Mutating an antibody Fv against ribosomal protein bS18-alanine N-acetyltransferase

The target was a bacterial [ribosomal protein bS18]-alanine N-acetyltransferase.

Target sequence (residues cited without a prefix): MTNQFKFSDLAEADLADISELESKCFADPWPAKAFEDEINNELSRSILIRTKEGELVAYCIFWIVGPEAHLLSIAVSPAHRRLGIAKMLMLKMFEMAILELAEYVVLEVRKSNEAAKTLYRILGFQTIGFRRRYYQNGEDAEVMVLQIA

Starting Fv (heavy chain H: and light chain L:, each numbered sequentially): VH: EVQLQESGPSLVKPSQTLSLTCSVTGDSFRFKFMSWIRKFPGNKLEYMGYIDYKGDADYHPSLKSRISITRDTSKNQHYLQLSSVTTEDTATYYCANGNLDYWGEGTLVTVSA VL: DIVLTQSPATLSVTPGDSVSLSCRASQSVGNYLHWYQQKSHESPRLLIKYASTLESGIPSRFSGSGSGTDFTLSINSVETEDFGMYFCQQDKDSLMTFGGGTKLEIK

Folding the sequences together gives this model.
Amino acid sequence: MTNQFKFSDLAEADLADISELESKCFADPWPAKAFEDEINNELSRSILIRTKEGELVAYCIFWIVGPEAHLLSIAVSPAHRRLGIAKMLMLKMFEMAILELAEYVVLEVRKSNEAAKTLYRILGFQTIGFRRRYYQNGEDAEVMVLQIA
Amino acid sequence: EVQLQESGPSLVKPSQTLSLTCSVTGDSFRFKFMSWIRKFPGNKLEYMGYIDYKGDADYHPSLKSRISITRDTSKNQHYLQLSSVTTEDTATYYCANGNLDYWGEGTLVTVSA
Amino acid sequence: DIVLTQSPATLSVTPGDSVSLSCRASQSVGNYLHWYQQKSHESPRLLIKYASTLESGIPSRFSGSGSGTDFTLSINSVETEDFGMYFCQQDKDSLMTFGGGTKLEIK
């Protein structure tokens, strides 16, 4: 059976679930306030993926400013990895960005995050620069871009 | 389609500044991250440095005191300057995108009295 | 500074032979190791990216293996068009380095 998932925007009712997913995915999770701030941000777009039973399995948050879509955060539940959900989420984000006349997607990724960088390269992202000591542990960020329009 | 073309003098005297231009035609977005590489006689390659999408440059430590990589986005050009050259700077100079999957044709620069 | 050491410096072969070229890094580069071919009077050409991924348009007789510090480029049944210089290159850090190269020449 195809497509057992539902897509939605971030709303206040989602904050508990997204905070729980965040804590499972990251050692230094975004605080709940940061997600709440995105609800009120006119530049912000969000995609949540839930099962038909309502379980939150993935999300992304991005900003659209003129021709630029800037991916800020993406997470997939450990229990639902290896199902192509991250790729599906990114393709949906590209679709939304194209409809809003964005021309490219930009992101930062930890230089050590091989899994994410592999996904981004498969999707056609290319490195365009670095941000030195961008993360709390002093790790550099790799800045990648994909032309979408 | 993307094209990279190096240009500049083929002969430079010792102690002068070597100045080269890389002209980019085509998709400029991937070429906001650009590298310079040189090939010495004897087939040794040296990575010289880069300029990233923000215009921030970084250089190989051995060259840091005498190299400058800059650009002019309105002309879609990147520039290499190497000061205080000696005969040991004789090489074929290449520009390439920062991922090194697109290279210019290269230009031979000879440093000779 | 990550030093890449290629061996042998020169490899003389007859077309049809299968060969392996070695690249060793002074510290781990993970899979951030790439292979280039440069023929006379041409610019370097990317063959293998990320240790083992064949670049589009490169013949399947080329393959790469290894991770960390030890890497190998293999050419199965060398063709006359394959003679030239081969370089490994690392981009683990933003300041890349190249190996010293291996010259593949006809015996």
């Amino acid at each position: 059976m195809t497509n057992q998932f539902k897509f939605s925007d971030l709303a206040e009712a989602d904050l508990a679930d997204i905070s729980e997913l965040e804590s499972k995915c990251f050692a230094d999770p975004w605080p709940a306030k940061a997600f709440e701030d995105e609800i009120n941000n006119e530049l912000s777009r969000s995609i949540l993926i839930r099962t038909k039973e309502g379980e939150l399995v993935a999300y992304c948050i991005f900003w659209i400013v003129g021709p630029e879509a800037h991916l800020l955060s993406i997470a997939v539940s450990p229990a639902h990895r290896r199902l192509g959900i991250a790729k599906m989420l990114m393709l949906k984000m590209f679709e939304m960005a194209i409809l809003e006349l964005a021309e490219y997607v930009v992101l930062e990724v930890r230089k050590s995050n091989e899994a994410a960088k592999t996904l981004y390269r498969i999707l056609g992202f290319q490195t365009i620069g670095f941000r030195r000591r961008y993360y709390q542990n002093g790790e550099d960020a790799e800045v990648m871009v994909l032309q979408i329009a | 389609e993307v094209q990279l073309q190096e240009s500049g003098p083929s002969l430079v005297k010792p102690s002068q500044t070597l100045s080269l231009t890389c002209s980019v035609t085509g998709d400029s977005f991937r070429f906001k991250f650009m590298s310079w590489i040189r090939k010495f006689p004897g087939n040794k390659l040296e990575y010289m440095g880069y300029i990233d999408y923000k215009g921030d440059a970084d250089y190989h430590p051995s060259l840091k005191s005498r190299i400058s990589i800059t650009r002019d986005t309105s002309k879609n050009q990147h520039y290499l300057q190497l000061s205080s050259v000696t005969t040991e700077d004789t090489a074929t100079y290449y520009c390439a995108n920062g991922n090194l999957d697109y290279w210019g044709e290269g230009t031979l620069v000879t440093v000779s009295a | 500074d990550i030093v890449l050491t290629q061996s042998p410096a020169t490899l003389s072969v007859t077309p049809g032979d299968s060969v392996s070229l070695s690249c060793r890094a002074s510290q781990s580069v993970g899979n951030y190791l790439h292979w280039y071919q440069q023929k006379s009077h041409e610019s370097p050409r990317l063959l293998i990216k990320y240790a083992s991924t064949l670049e589009s348009g490169i013949p399947s007789r080329f393959s790469g293996s290894g991770s960390g510090t030890d890497f190998t480029l293999s050419i199965n049944s060398v063709e006359t068009e394959d003679f030239g210089m081969y370089f490994c290159q690392q981009d683990k850090d933003s300041l890349m380095t190249f190996g010293g190269g291996t010259k593949l020449e006809i015996k």

All structures and binding outcomes here came from computation, not from experiment.

Step 1 was L:Y50→W in CDR-L2, which made a predicted binder about equivalent to the starting design. The tyrosine had rested against R121 and hydrogen-bonded to it, while tryptophan kept the packing without the bond. This suggested that the bond added little, or that the larger ring made up for it. The starting design remained the reference, meaning the best design so far.

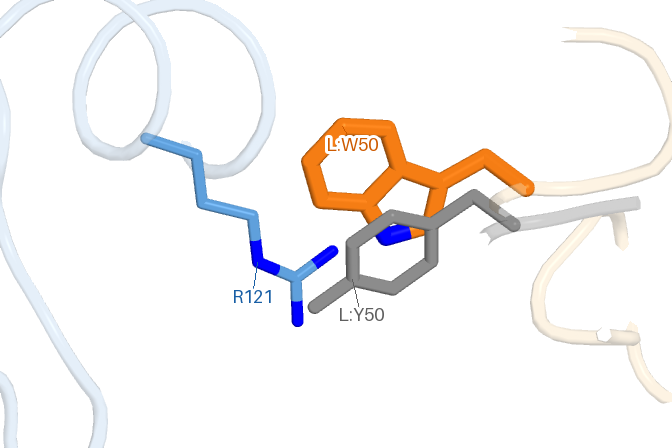
L:Y50→W beside R121, with the old side chain in gray, the new one in orange and the target in blue. These views use one predicted model apiece and draw its polar contacts as dashes; the text goes by what most predictions agree on, which may be fewer bonds.

Following L:S94→L in CDR-L3, step 2, the Fv was predicted to bind more weakly. The serine had sat against F130. Leucine might seem a natural partner for that ring, but the variant could not be placed reliably on the target, so no new contacts explained the loss. Lack of room for a larger side chain was one possibility. Serine was kept.

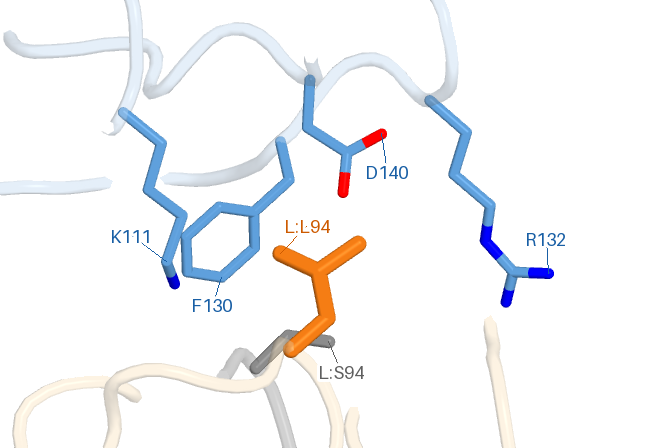
L:S94→L with target residues K111, F130, R132 and D140.

In step 3, H:F33→P + H:D52→W appeared detrimental to predicted binding. H:F33 in CDR-H1 had covered T127, I128 and F130 on a target strand, and H:D52 in CDR-H2 had lain against G129 of the same strand. The variant's binding position was uncertain. Proline removes an aromatic surface and constrains the backbone, and tryptophan needs much more space than aspartate, so either could have been responsible. Neither was carried forward.

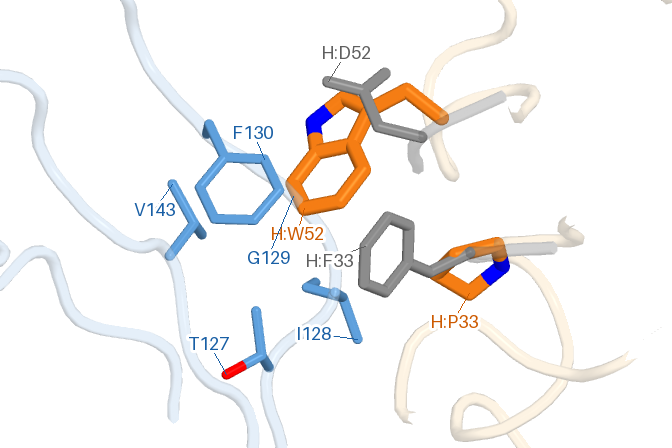
H:F33→P + H:D52→W laid onto the earlier design's pose, near T127 to F130 and V143.

Step 4, L:Y32→N in CDR-L1, made the Fv a far better predicted binder than the reference. Tyrosine had leaned on the helical residues E114 and K117 and hydrogen-bonded to K117. Asparagine lay against the loop residue K111 instead. CDR-L3 also changed its contacts: L:S94 gained a hydrogen bond to D140, although L:D91 and L:D93 came close to the like charges of E142 and D140, respectively. Removing the rigid ring may have let the light chain settle more favorably against the target's loops. This variant became the reference.

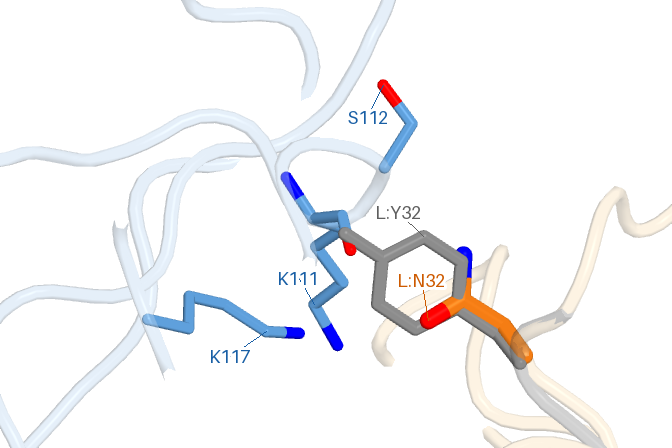
L:Y32→N near K111, S112 and K117, with the old binder laid onto the new pose.

After step 5, H:N99→V + L:D91→E, the Fv was expected to bind more strongly. In CDR-H3, valine gave up the asparagine's hydrogen bond to T127 but stayed in contact with that residue. In CDR-L3, glutamate kept the backbone hydrogen bond to K111 and added a salt bridge to it, while remaining near E142. Its extra methylene plausibly brought the carboxylate within reach of the lysine, but neither mutation was tried alone, so the gain belonged to the pair. Both entered the reference.

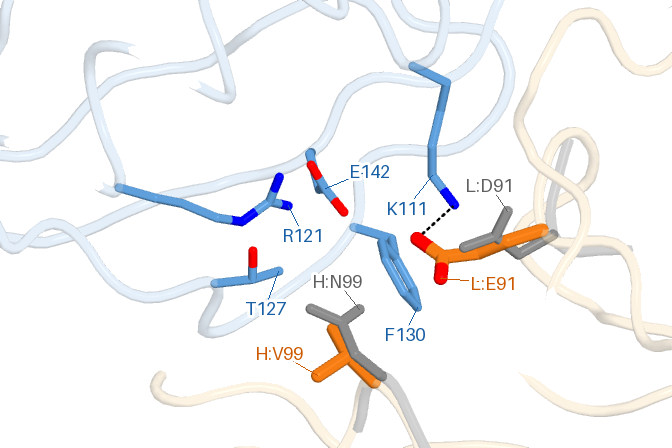
H:N99→V + L:D91→E with K111, R121, T127, F130 and E142.

Step 6, H:Y50→M + H:D58→Y in CDR-H2, appeared highly detrimental to modelled binding. H:Y50 had packed against F130, and H:D58 had formed a salt bridge with R132. No dependable arrangement of the new complex emerged. Losing an aromatic partner for F130 together with a counter-charge for R132 was a plausible cause, though the two effects could not be separated. The pair was dropped.

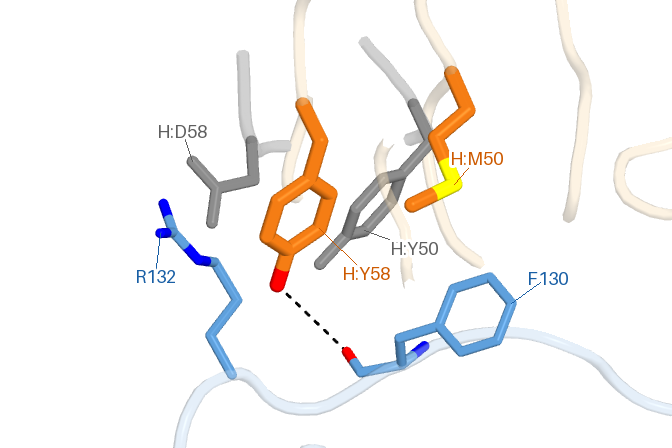
H:Y50→M + H:D58→Y beside F130 and R132.

Relative to the reference, H:F29→L in step 7 gave a roughly equivalent predicted binder. At this CDR-H1 position, leucine touched the same strand residues as phenylalanine, V145 and Q147. The patch apparently accepted a hydrophobic side chain with or without a ring. The reference kept phenylalanine.

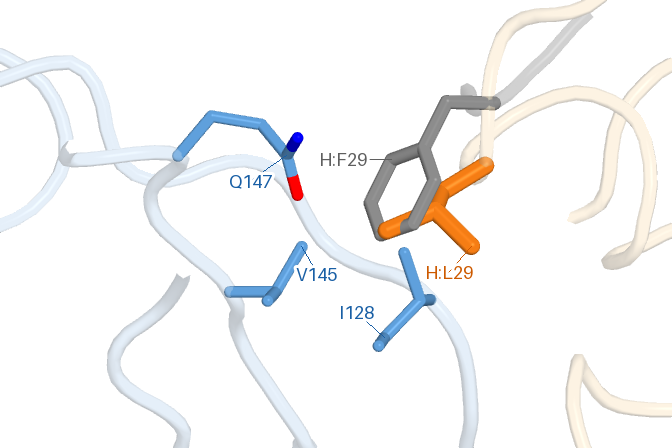
H:F29→L with I128, V145 and Q147.

Following the reversion L:N32→Y in step 8, the Fv was computed to bind more weakly. In the current reference, asparagine hydrogen-bonded to K117 and the backbone of K111. Tyrosine kept these bonds, added others to E114 and the backbone of S112, and packed against K111 and S112. Elsewhere, H:Y53 reached V145, but L:N31 lost its hydrogen bond to E114. The richer contacts of the tyrosine did not explain the result, although its ring may have displaced the neighboring asparagine. L:N32 stayed.

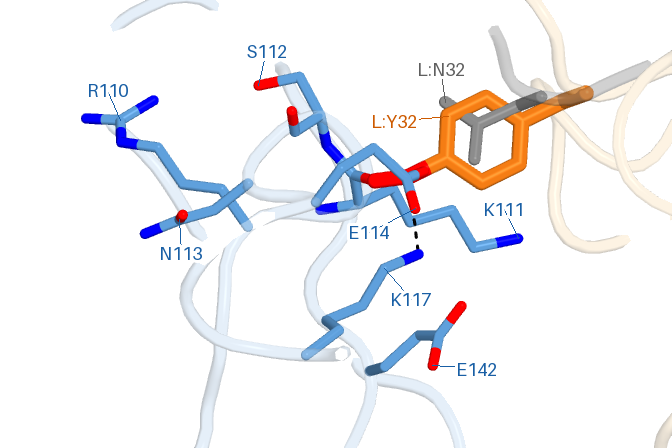
L:N32→Y among K111, S112, E114 and K117.

In step 9, L:L95→N in CDR-L3 looked harmful to predicted binding. Leucine had lain against R132, and asparagine hydrogen-bonded to it instead. Around it, L:D93 lost its salt bridge to R132, and L:S94 lost its bond to K111 and traded packing on R132 for a hydrogen bond. New contacts from H:Y50 to the F130 backbone and from H:D58 to R132 did not compensate. Arginine has a long aliphatic stem, and a nonpolar neighbor may have held it in position for charge pairing. Leucine was retained.

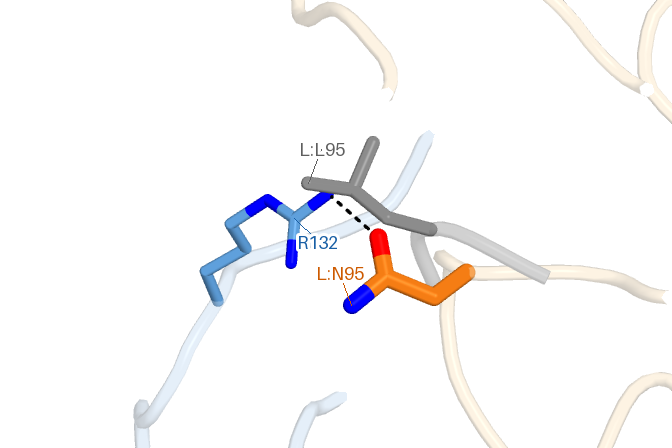
L:L95→N next to R132.

Step 10, H:F33→N in CDR-H1, left the Fv about as good a predicted binder as the reference. Phenylalanine had spanned T127 to F130, whereas asparagine touched I128 and G129 and hydrogen-bonded to the F130 backbone. H:Y53 lost its packing and backbone pairing with I128. In exchange, H:K32 met Y104, H:Y50 bonded to the R132 backbone, H:D52 met R131, and H:K54 no longer sat near the like charge of R131. The heavy chain seemed to have another, comparable way of holding this strand. The mutation was not adopted.

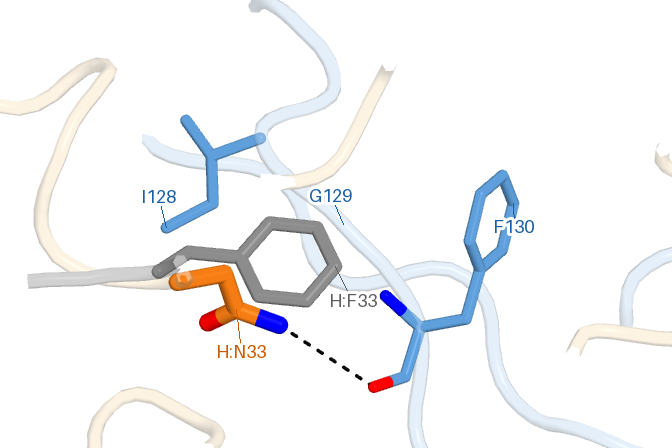
H:F33→N by I128, G129 and F130, with the old binder laid onto the new pose.

With L:N32→D in step 11, the Fv was predicted to bind more weakly. Aspartate formed a salt bridge with K117, but it lost the bond to the K111 backbone and put a negative charge beside E114. L:S94 also lost its hydrogen bond to K111. Aspartate is nearly the same shape as asparagine, so the likely costs were repulsion and the missing amide donor. The reference was unchanged.

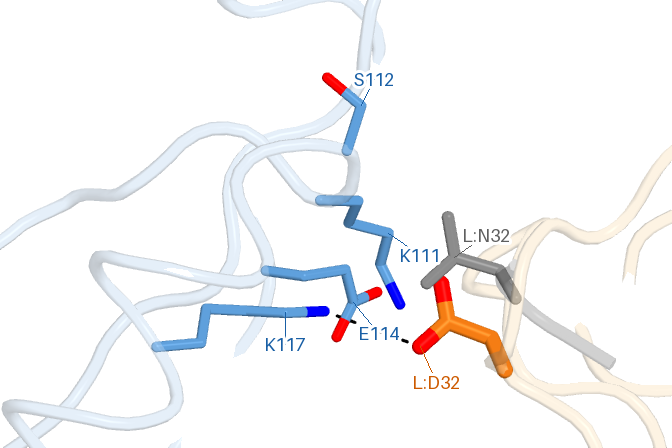
L:N32→D with K111, S112, E114 and K117.

Step 12, H:R30→L + L:N32→D, appeared strongly detrimental to computed binding. Aspartate again paired with K117 close to E114. In CDR-H1, arginine had rested on Q126, while leucine found no lasting contact with the target. The L:N31 bond to E114 disappeared, as did the salt bridges from L:E91 to K111 and from L:D93 to R132. The drop was larger than with L:N32→D alone, which implied that H:R30→L added harm in this background, though the local contacts did not explain the light-chain losses. Both mutations were discarded.

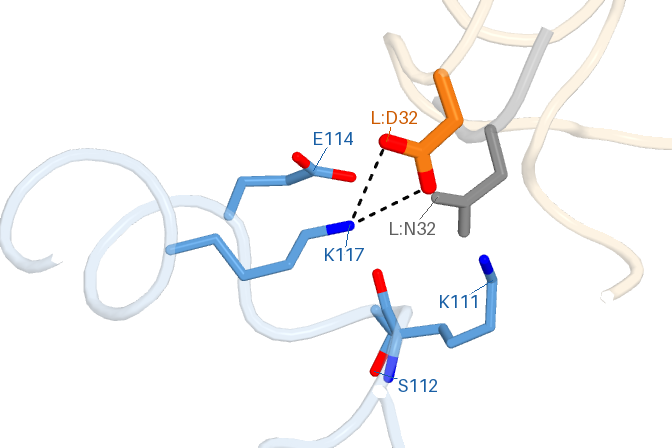
The L:N32→D mutation of step 12, near K111, S112, E114 and K117.

Compared with the reference, L:S94→F in step 13 made a poorer predicted binder. By now this CDR-L3 serine hydrogen-bonded to K111 and D140, bonded to D140 through its backbone as well, and fitted against F130 and R132. Phenylalanine touched all of these residues but made none of the bonds. The L:N31 bond to E114 and the salt bridges of L:E91 and L:D93 were also lost, while H:F29 gained contact with Y104, H:D52 with G129 and H:Y53 with R131. A bulky ring probably disrupted the polar network that the small hydroxyl had supported. Serine stayed.

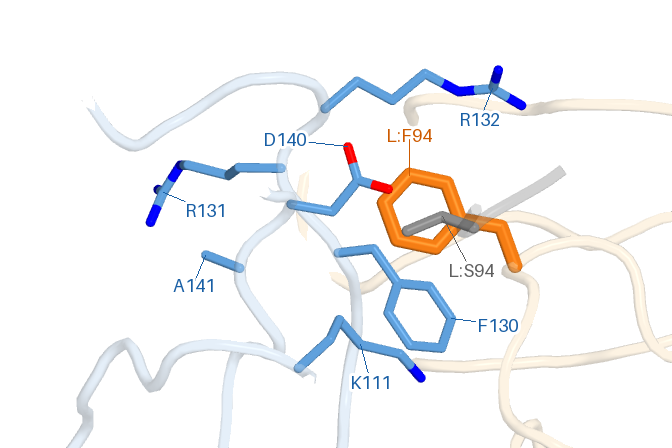
L:S94→F among K111, F130, R132 and D140.

Following L:S94→W in step 14, binding was again expected to be weaker. Tryptophan kept only the contact with F130, and the gains and losses elsewhere matched those seen with phenylalanine. Together with the leucine result, this suggested that the position suited a small polar residue better than a larger hydrophobic one. The mutation was not kept.

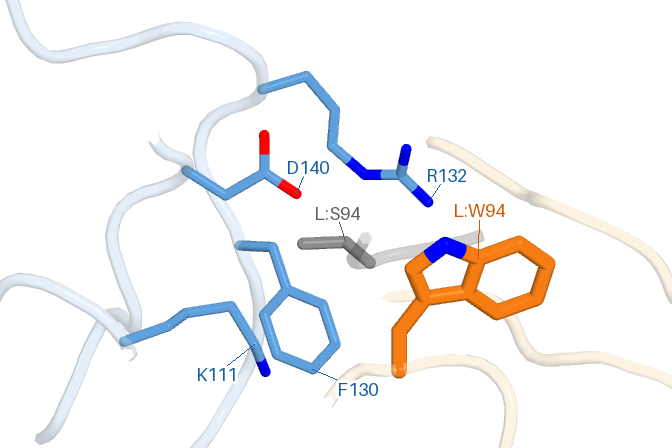
L:S94→W with K111, F130, R132 and D140.

In step 15, H:F29→L + L:N32→R appeared highly beneficial to predicted binding. Arginine gave up the asparagine's hydrogen bonds, lay along K111 and formed a salt bridge with E142, despite the nearby positive charges of K111 and K117. Leucine kept V145 and Q147 and added Y104. Elsewhere, H:K32 met Y104, and H:F33 left T127 and reached R131 and V143. H:R30 lost Q126, and H:Y53 lost its backbone pairing with I128.

Because H:F29→L alone had changed little in the same reference, the arginine was probably the main contributor, although it may have depended on the leucine. Its long, flexible side chain could reach E142, an acid that had been sitting near the negative charge of L:E91. Both mutations were carried forward.

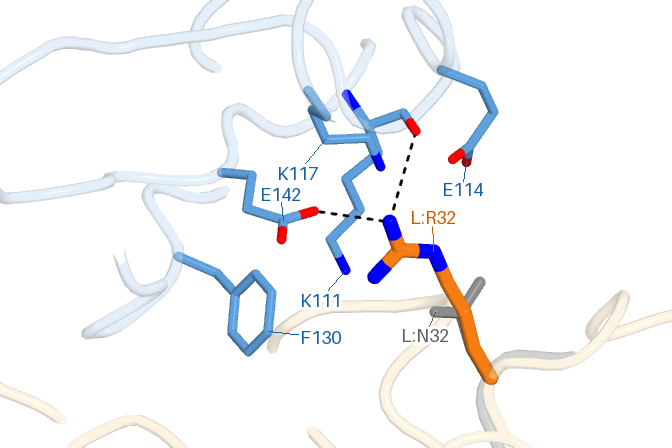
L:N32→R near K111, E114, K117, F130 and E142, with the old binder laid onto the new pose.

The step 15 design was the best overall. It differed from the start by H:F29→L + H:N99→V + L:Y32→R + L:D91→E, and it was predicted to bind far better, with a confidently modelled interface.

Final sequence: VH: EVQLQESGPSLVKPSQTLSLTCSVTGDSLRFKFMSWIRKFPGNKLEYMGYIDYKGDADYHPSLKSRISITRDTSKNQHYLQLSSVTTEDTATYYCANGVLDYWGEGTLVTVSA VL: DIVLTQSPATLSVTPGDSVSLSCRASQSVGNRLHWYQQKSHESPRLLIKYASTLESGIPSRFSGSGSGTDFTLSINSVETEDFGMYFCQQEKDSLMTFGGGTKLEIK

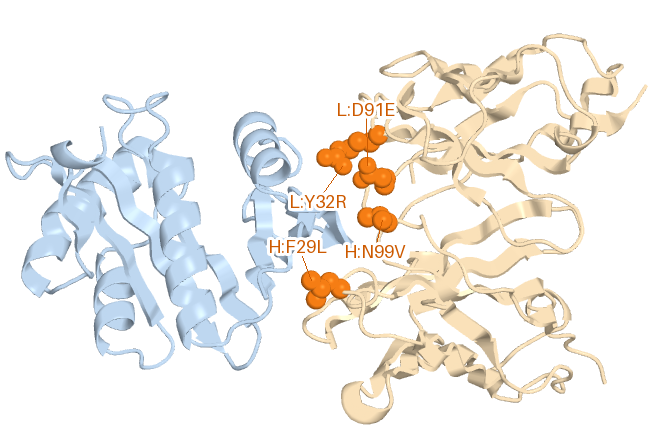
The whole final complex, with the target in pale blue, the binder in pale orange and the side chains that differ from the start as orange spheres.

On the light chain, the predictions favored close charge and hydrogen-bond matching around K111, R132, D140 and E142. L:32 was the position behind the largest gains. Asparagine did better there than tyrosine or aspartate, and the best design had an arginine reaching E142. CDR-L3 did best with a small hydrogen-bonding serine at L:94 and a nonpolar leucine at L:95 against R132, alongside acids at L:91 and L:93 paired with K111 and R132. Glutamate at L:91 was favored jointly with valine at H:99.

On the heavy chain, the predictions favored covering the strand from T127 to R131 and its neighbors. In the final model, H:F33 and H:V99 supplied nonpolar packing, H:D52 and H:D56 paired with R131, and H:Y53 hydrogen-bonded to H70 and E108 while lying against V106 and V143. There was some latitude: H:29 accepted phenylalanine or leucine, H:33 tolerated asparagine, and light-chain position L:50 took tyrosine or tryptophan.

The predictions argued against bulky hydrophobic residues at L:94, asparagine at L:95, and tyrosine or aspartate at L:32, especially aspartate combined with H:R30→L. They also disfavored H:F33→P + H:D52→W and H:Y50→M + H:D58→Y, each tried only as a pair. Extra contacts at the mutated residue were a poor guide to predicted binding when nearby hydrogen bonds and salt bridges were lost in exchange.